Designing a minibinder for a type I restriction modification specificity protein

The target is a bacterial type I restriction modification DNA specificity domain-containing protein.

Target sequence: MGYETYRIADLIDEIAMGPFGSNIKVSCFVDSGVPVLNGSNLEGFSLSEKTFRYVTREKADSLNKANAHRGDIVITHRGTLGQIVFIPQDSKYDRYVISQSQFRVRCNDKVLPEYLVYYFHTPIGQHKLLSNASQVGVPALARPSSTFQQIEVVLPELSIQKRVVEIISTIQKMIVNNQELNDNLAA

Starting binder sequence: SEVNLFVYQYLNMLYKAFEKQLRQIEKKIKKSKGDKKLLKQLDKLYKMVDKQKKETKKIRDQFA

The two are predicted to dock like this:
């Protein structure tokens, strides 16, 4: 009554792999422009706005499906497995070029991206996300796009998802504000 | 259920982190001969956490 099982394939409008490395060479980097993600940007629940490398808008446009936008989810498929974040609506940039070790997902209207990311950070969610992981050489997920889409998740109705996300968001904002206060106070 | 476990594990970690942060702030305010306005604000923040914990319990009980 209160929740149902879904395949990820039924919860998303778009899924895309990061570009081949040969399409982002060192010569493409500029001092400002469209930020390019690395593994350090995926070390939490939402995108971390750390020091970026940049490409021109023209270069980012040429990489088409490798551009992640606000509301998108970004997932590591090679390297530090288990990383999954959402790009918040108040992100610093309109879009980000994901790396070749990442893929991105755009949810449809059946699930909040924040809720899905929080779900995948639970032990059950991590087990599902890492089910096809290989540790031979650099850790990697086998067939990351198709395997991710086959995962089954249990979701409550959208109204409950909104309430849960709202509680989490409220506490996270309070934590950020308190950190500023704490940092401004004498030790 | 998976929903109940999710709510418990994740939100409990957030509440613990938030309360630890408030204790650090309270200690600093008292150390600097405490601004009564800041201490009132701090008490209000503790009360907001208690309110959010009650809301979390309602959601958990719905999916127990």

All structures and binding outcomes here are computed predictions, not laboratory measurements.

Round 1. With the starting binder as the template, p.Gln24Glu in its first helix scores about the same. Glutamine and glutamate both hydrogen-bond to target Asn182, so the added charge appears to matter little. The template keeps Gln24.

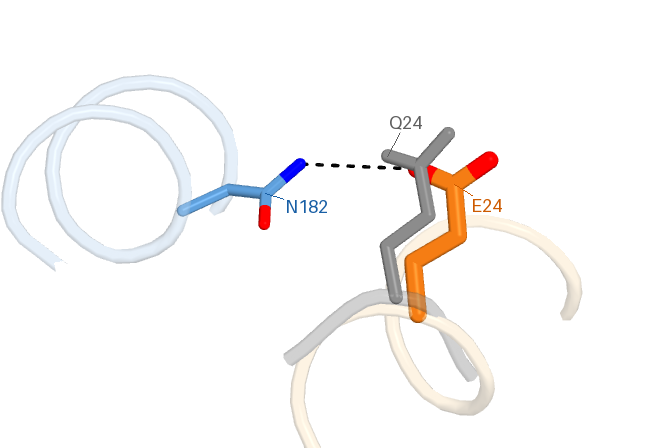
The p.Gln24Glu site beside target Asn182, with the old side chain in gray, the new one in orange and the target in blue. Throughout, dashed lines are the polar contacts of just the one model drawn; the discussion ignores those that don't recur across predictions.

Round 2. The mutation p.Leu14Ala is computed to be unfavorable. Leu14, in the binder's first helix, rests against target Ile168 and Ile171, whereas alanine only grazes Ile171, Gln172 and Ile175. The shorter side chain probably leaves this hydrophobic patch poorly covered.

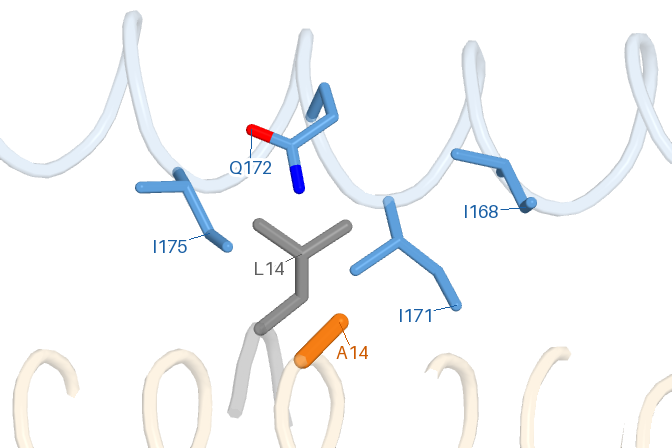
The p.Leu14Ala site with target Ile168, Ile171, Gln172 and Ile175.

Round 3. The pair p.Gln9Arg + p.Tyr10Arg scores far below the template. Binder Gln9 only brushes target Pro123, but Tyr10 lies against target Phe45 and Ile168 and hydrogen-bonds to Gln172. The variant cannot be placed reliably on the target. Trading a well-seated ring for a charged chain is a plausible cause, though neither mutation is tested alone.

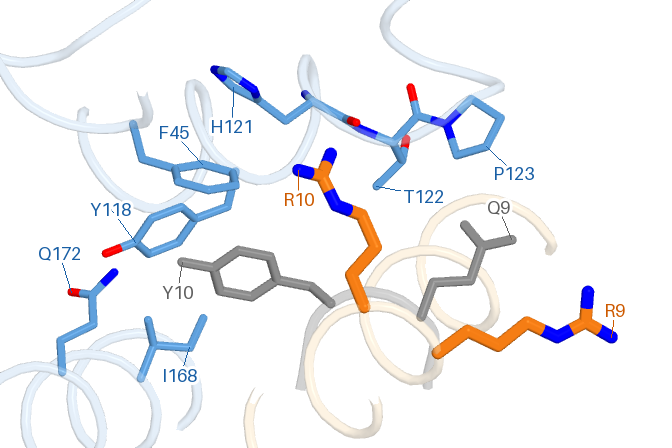
The p.Gln9Arg + p.Tyr10Arg variant overlaid on the template's pose, with target Phe45, Pro123, Ile168 and Gln172.

Round 4. Together, p.Leu14Asp + p.Phe63Tyr are predicted to destabilize the complex greatly, and no dependable binding geometry emerges. Aspartate brings a charge to where leucine meets two target isoleucines, which is likely costly. Phe63, at the end of the binder's second helix, contacts target Tyr3, Pro156 and Ile160, and its replacement could also contribute.

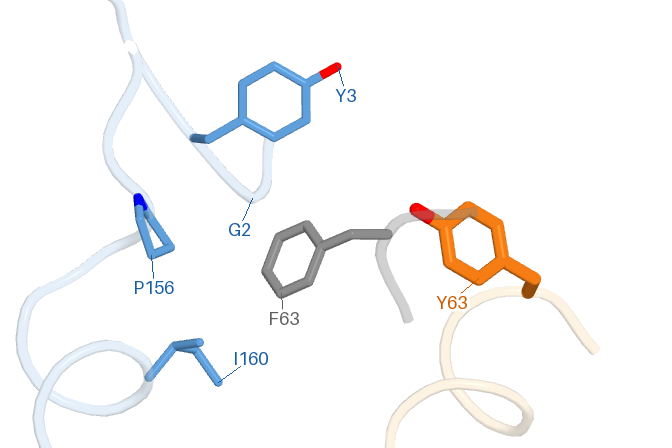
The p.Phe63Tyr site overlaid on the template's pose, with target Tyr3, Pro156 and Ile160.

Round 5. The combination p.Gln21Phe + p.Gln52Asn is computed to be highly unfavorable, leaving the binder's placement uncertain. Binder Gln21 hydrogen-bonds to target Gln179 and the backbone of Ile175, which a phenylalanine side chain cannot do. Binder Gln52 only skims target Ile167 and Thr170, but shortening it may share the blame.

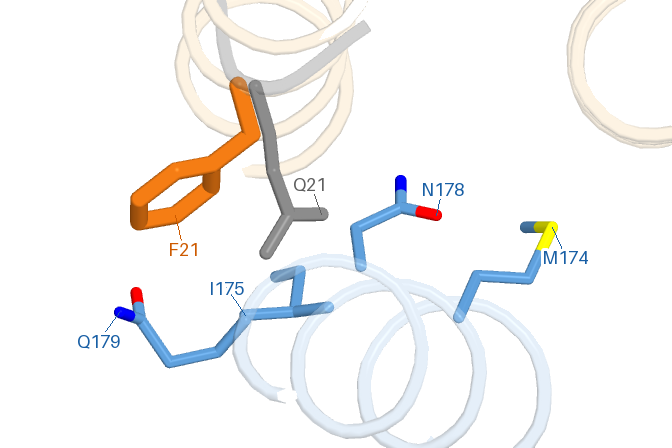
The p.Gln21Phe site with target Ile175, Asn178 and Gln179.

Round 6. The pair p.Val3Ile + p.Leu11Phe scores above the template and replaces it. Binder Ile3 keeps valine's contact with target Pro156 and adds the strand residues Tyr3 and Val154. Binder Phe11 retains target Ile167 and Ile168 while reaching Val164 and Ile171 on the same helix. Nearby, binder Glu2 gains a hydrogen bond to the target's Val154 backbone, and binder Ser1 leaves Tyr3. Both larger side chains seem to cover more hydrophobic surface, and their contributions cannot be separated.

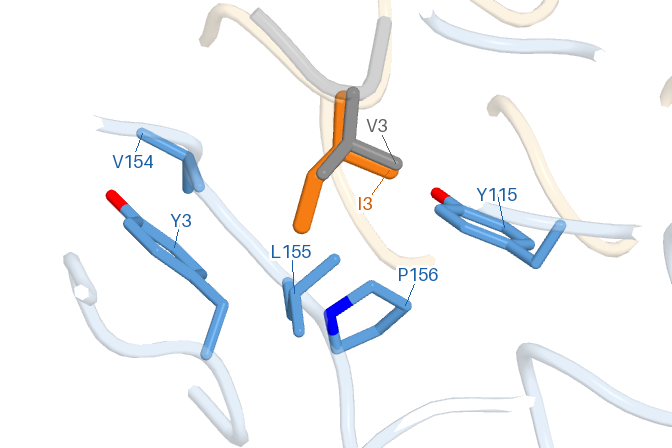
The p.Val3Ile site with target Tyr3, Val154 and Pro156.

Round 7. With p.Ile25Lys + p.Lys31Arg, the binder scores far below the new template and has no trustworthy docked position. Its Ile25 normally sits along the target helix near Leu181 and Leu185, a surface that may suit a charge poorly. Binder Lys31 hardly reaches target Ala187, making that mutation the less obvious suspect.

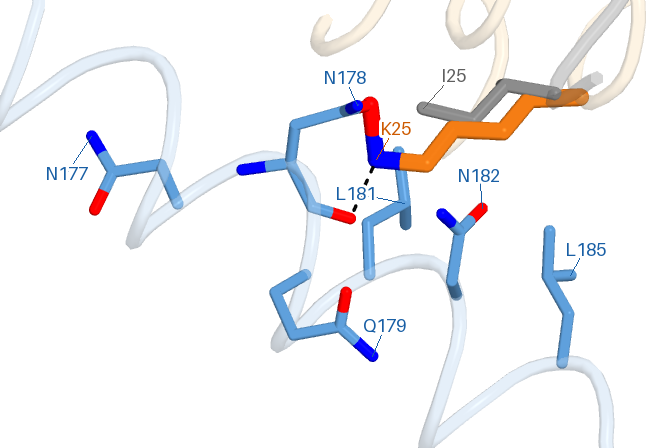
The p.Ile25Lys site with target Asn178, Leu181, Asn182 and Leu185.

Round 8. Introducing p.Leu5Ile + p.Phe63Trp is predicted to destabilize the complex. Binder Ile5 fails to maintain leucine's contact with target Ile124. Binder Trp63 keeps target Ile160 and finds Val164 but gives up Tyr3 and Pro156, and binder Glu2 loses its hydrogen bond to target Val154. Both replacements are hydrophobic, so shape may be the problem at either site.

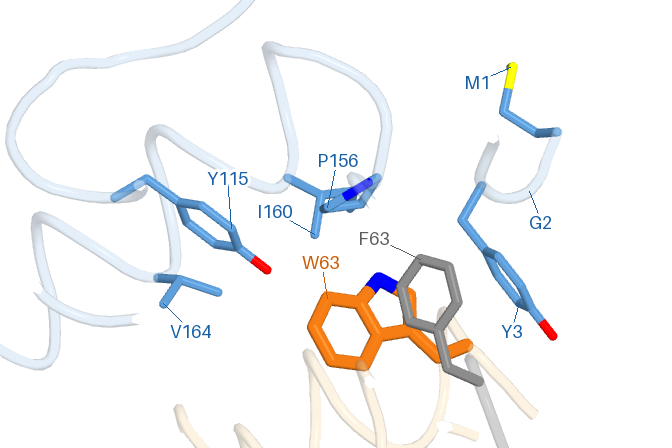
The p.Phe63Trp site with target Tyr3, Pro156, Ile160 and Val164.

Round 9. In the binder's second helix, p.Leu45Val is computed to be unfavorable. Either side chain makes only glancing contact with target Asn178, so direct contacts do not explain the result. The effect may be indirect: valine favors helices less than leucine does, and Asn178 loses a hydrogen bond from binder Gln21 while gaining contact with binder Phe18.

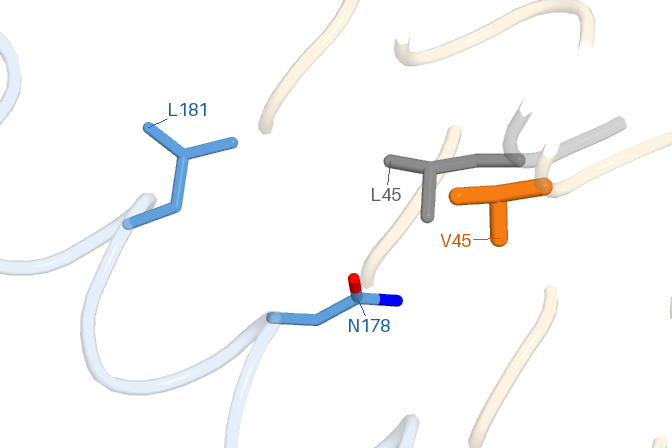
The p.Leu45Val site with target Asn178 and Leu181.

Round 10. The double mutation p.Tyr10Asn + p.Ile29Glu scores far below the template, with no reliable model of the complex. Asparagine is probably too small to replace binder Tyr10, which now contacts target Phe45, Tyr118, Thr122 and Ile168 and hydrogen-bonds to Gln172. Binder Glu29 also introduces a charge near target Leu185, so either mutation could be responsible.

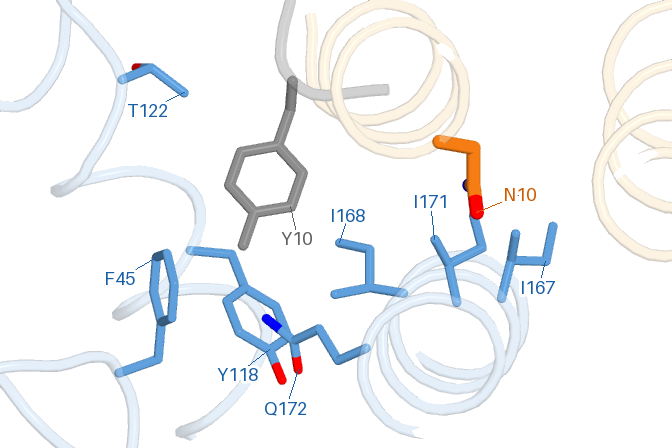
The p.Tyr10Asn site overlaid on the template's pose, with target Phe45, Tyr118, Thr122, Ile168 and Gln172.

Round 11. On its own, p.Phe63Tyr scores about level with the template and is not kept. Tyrosine preserves the ring's contacts with target Tyr3, Pro156 and Ile160 and adds Met1. This tolerance points to binder Asp14 as the trouble in round 4, although the template has since changed.

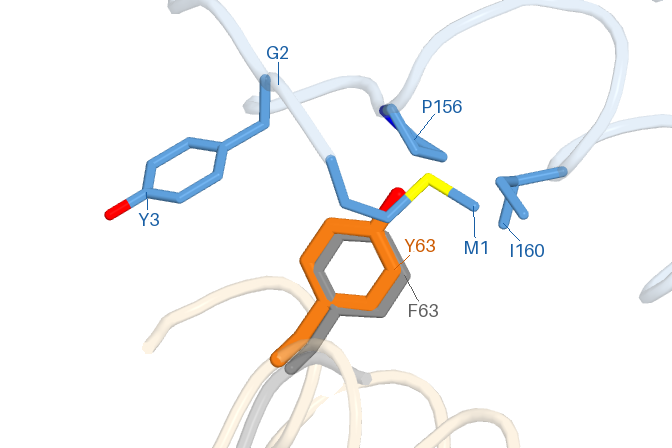
The p.Phe63Tyr site with target Met1, Tyr3, Pro156 and Ile160.

Round 12. The mutation p.Leu14Tyr is predicted to destabilize the complex. Tyrosine meets target Phe45 instead of Ile168 and Ile171, while binder Phe11 loses target Val164 and binder Gln21 stops resting on target Ile175. The ring appears to fit poorly into the space leucine occupies.

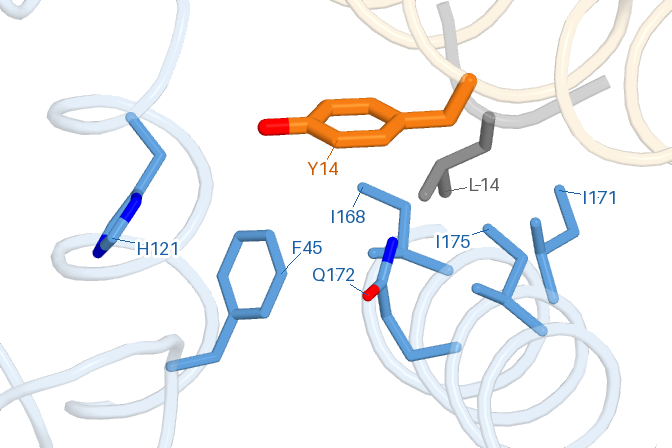
The p.Leu14Tyr site with target Phe45, Ile168, Ile171 and Ile175.

Round 13. Combining p.Val7Leu + p.Leu14Ala is computed to be favorable, and both enter the template. Binder Leu7 reaches target Val164, where valine had no lasting contact, while Ala14 only brushes target Ile171 and Ile175. Binder Met13, Phe18 and Ile59 gain target Thr122, Ile171 and Ile167, respectively, though binder Tyr10 and Phe11 shed some contacts. Since alanine alone is unfavorable in round 2, its effect seems to depend on its neighbors, perhaps Leu7 or the previously added Phe11.

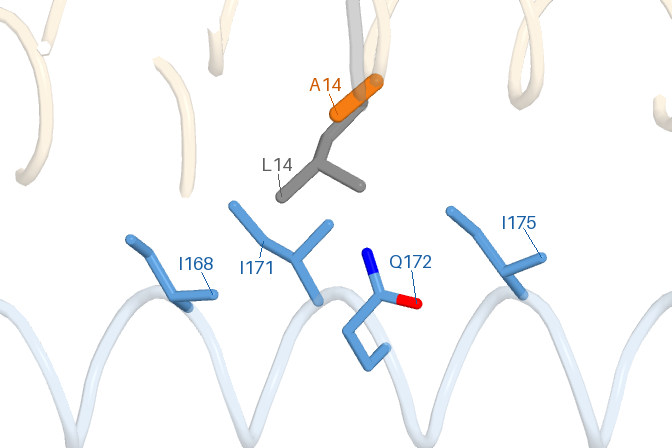
The p.Leu14Ala site among target Ile168, Ile171, Gln172 and Ile175.

Round 14. The second-helix mutation p.Gln41Lys is computed to be roughly neutral, so the template stands. Both side chains lean on target Leu181, probably through the methylene groups they share rather than their differing tips.

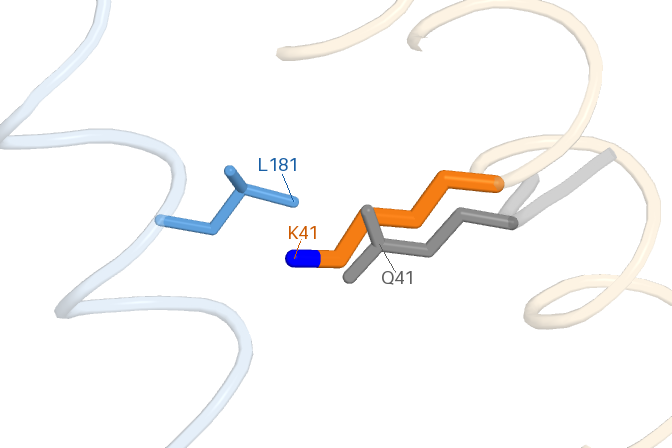
The p.Gln41Lys site beside target Leu181.

Round 15. Late in the first helix, p.Lys28Leu is predicted to stabilize the complex greatly and joins the template. Lysine hydrogen-bonds to the side chain and backbone of target Asn182 and touches Leu185, whereas leucine settles against Ala186. Binder Tyr10, Met13 and Gln41 gain packing with target Gln172, His121 and Leu185, respectively. Meanwhile, binder Phe11 loses target Ile168, and binder Ile25 loses target Leu181 and Leu185. Exposed hydrogen bonds compete with water, so a hydrophobic contact may be worth more here, though the wider rearrangement could also explain the gain.

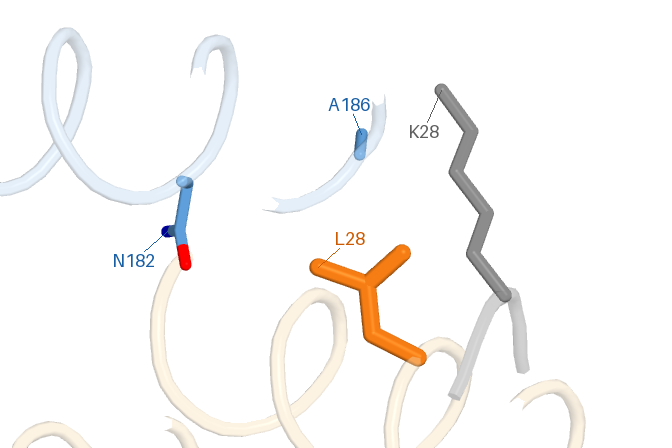
The p.Lys28Leu site with target Asn182 and Ala186, the earlier binder overlaid on the variant's pose.

Round 16. The pair p.Phe11Trp + p.Gln52Val scores far below this template. Binder Trp11 holds target Ile171 but loses Ile167. Binder Gln52 now rests on target Met174 and hydrogen-bonds to Asn178, and valine keeps Met174 and adds Ile171 but cannot make that bond. The bulkier ring, the missing bond or both may account for the drop.

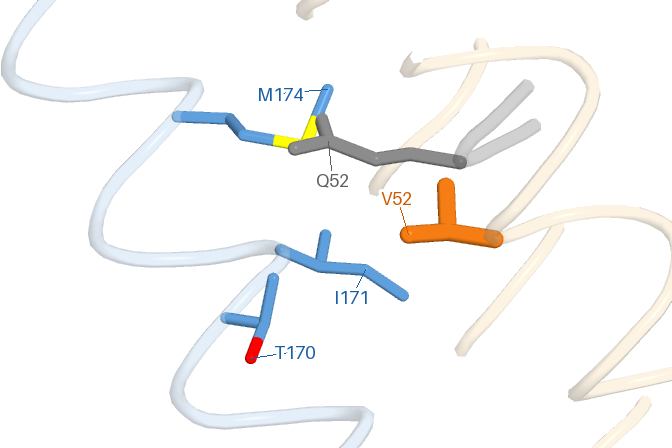
The p.Gln52Val site with target Thr170, Ile171 and Met174, the earlier binder overlaid on the variant's pose.

Round 17. Alone, p.Gln52Asp is computed to be strongly unfavorable. Aspartate loses both target Met174 and Asn178 and merely grazes Ile167, Thr170 and Ile171. Together with round 16, this suggests that the position benefits from glutamine's reach and neutral amide.

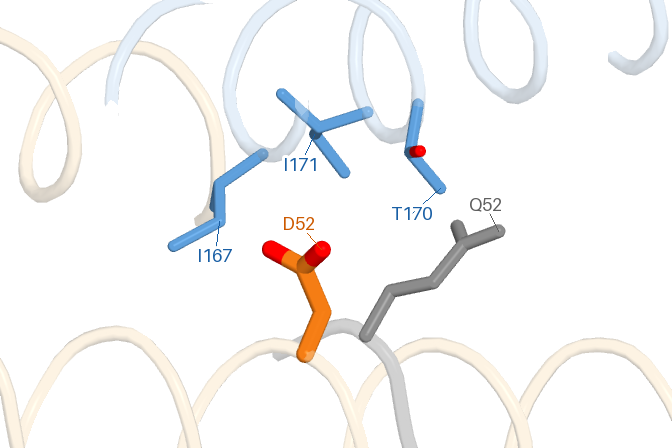
The p.Gln52Asp site with target Ile167, Thr170 and Ile171, the earlier binder overlaid on the variant's pose.

The best design is the template from round 15, carrying p.Val3Ile + p.Val7Leu + p.Leu11Phe + p.Leu14Ala + p.Lys28Leu. It scores far above the starting binder, and its interface is predicted with confidence.

Final binder sequence: SEINLFLYQYFNMAYKAFEKQLRQIEKLIKKSKGDKKLLKQLDKLYKMVDKQKKETKKIRDQFA

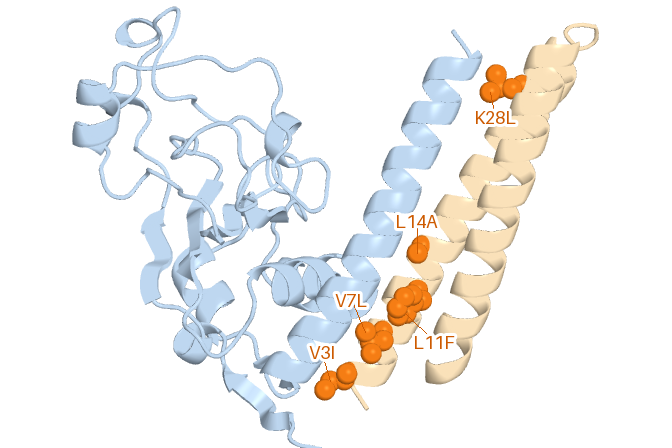
The whole final complex, with the target in pale blue, the binder in pale orange and side chains that differ from the start as orange spheres.

For this target, the predictions favor a long hydrophobic face on the binder's first helix. Binder Ile3 covers target Tyr3, Val154 and Pro156, binder Leu5 meets target Ile124, and binder Phe6 sits among target Tyr115, Tyr118 and Tyr119. Binder Leu7, Phe11 and Phe18 follow the target helix from Val164 to Ile175. Farther along, leucine is much preferred to lysine at binder position 28, opposite target Ala186.

They also favor retaining polar groups that have specific partners. Binder Glu2 forms a salt bridge with target Lys128, binder Tyr10 hydrogen-bonds to target Gln172, and binder Gln21 and Gln52 both hydrogen-bond to target Asn178. Glutamate at binder position 24, lysine at 41 and tyrosine at 63 make little predicted difference in the templates tested.

The clearest things to avoid in the binder are aspartate at 52, valine at 45 and tyrosine at 14, while alanine at 14 is favored only in combination. Charges at 10, 14 or 25, a small side chain at 10, tryptophan at 11 or 63 and phenylalanine at 21 also look unfavorable, although those predictions come only from paired mutations.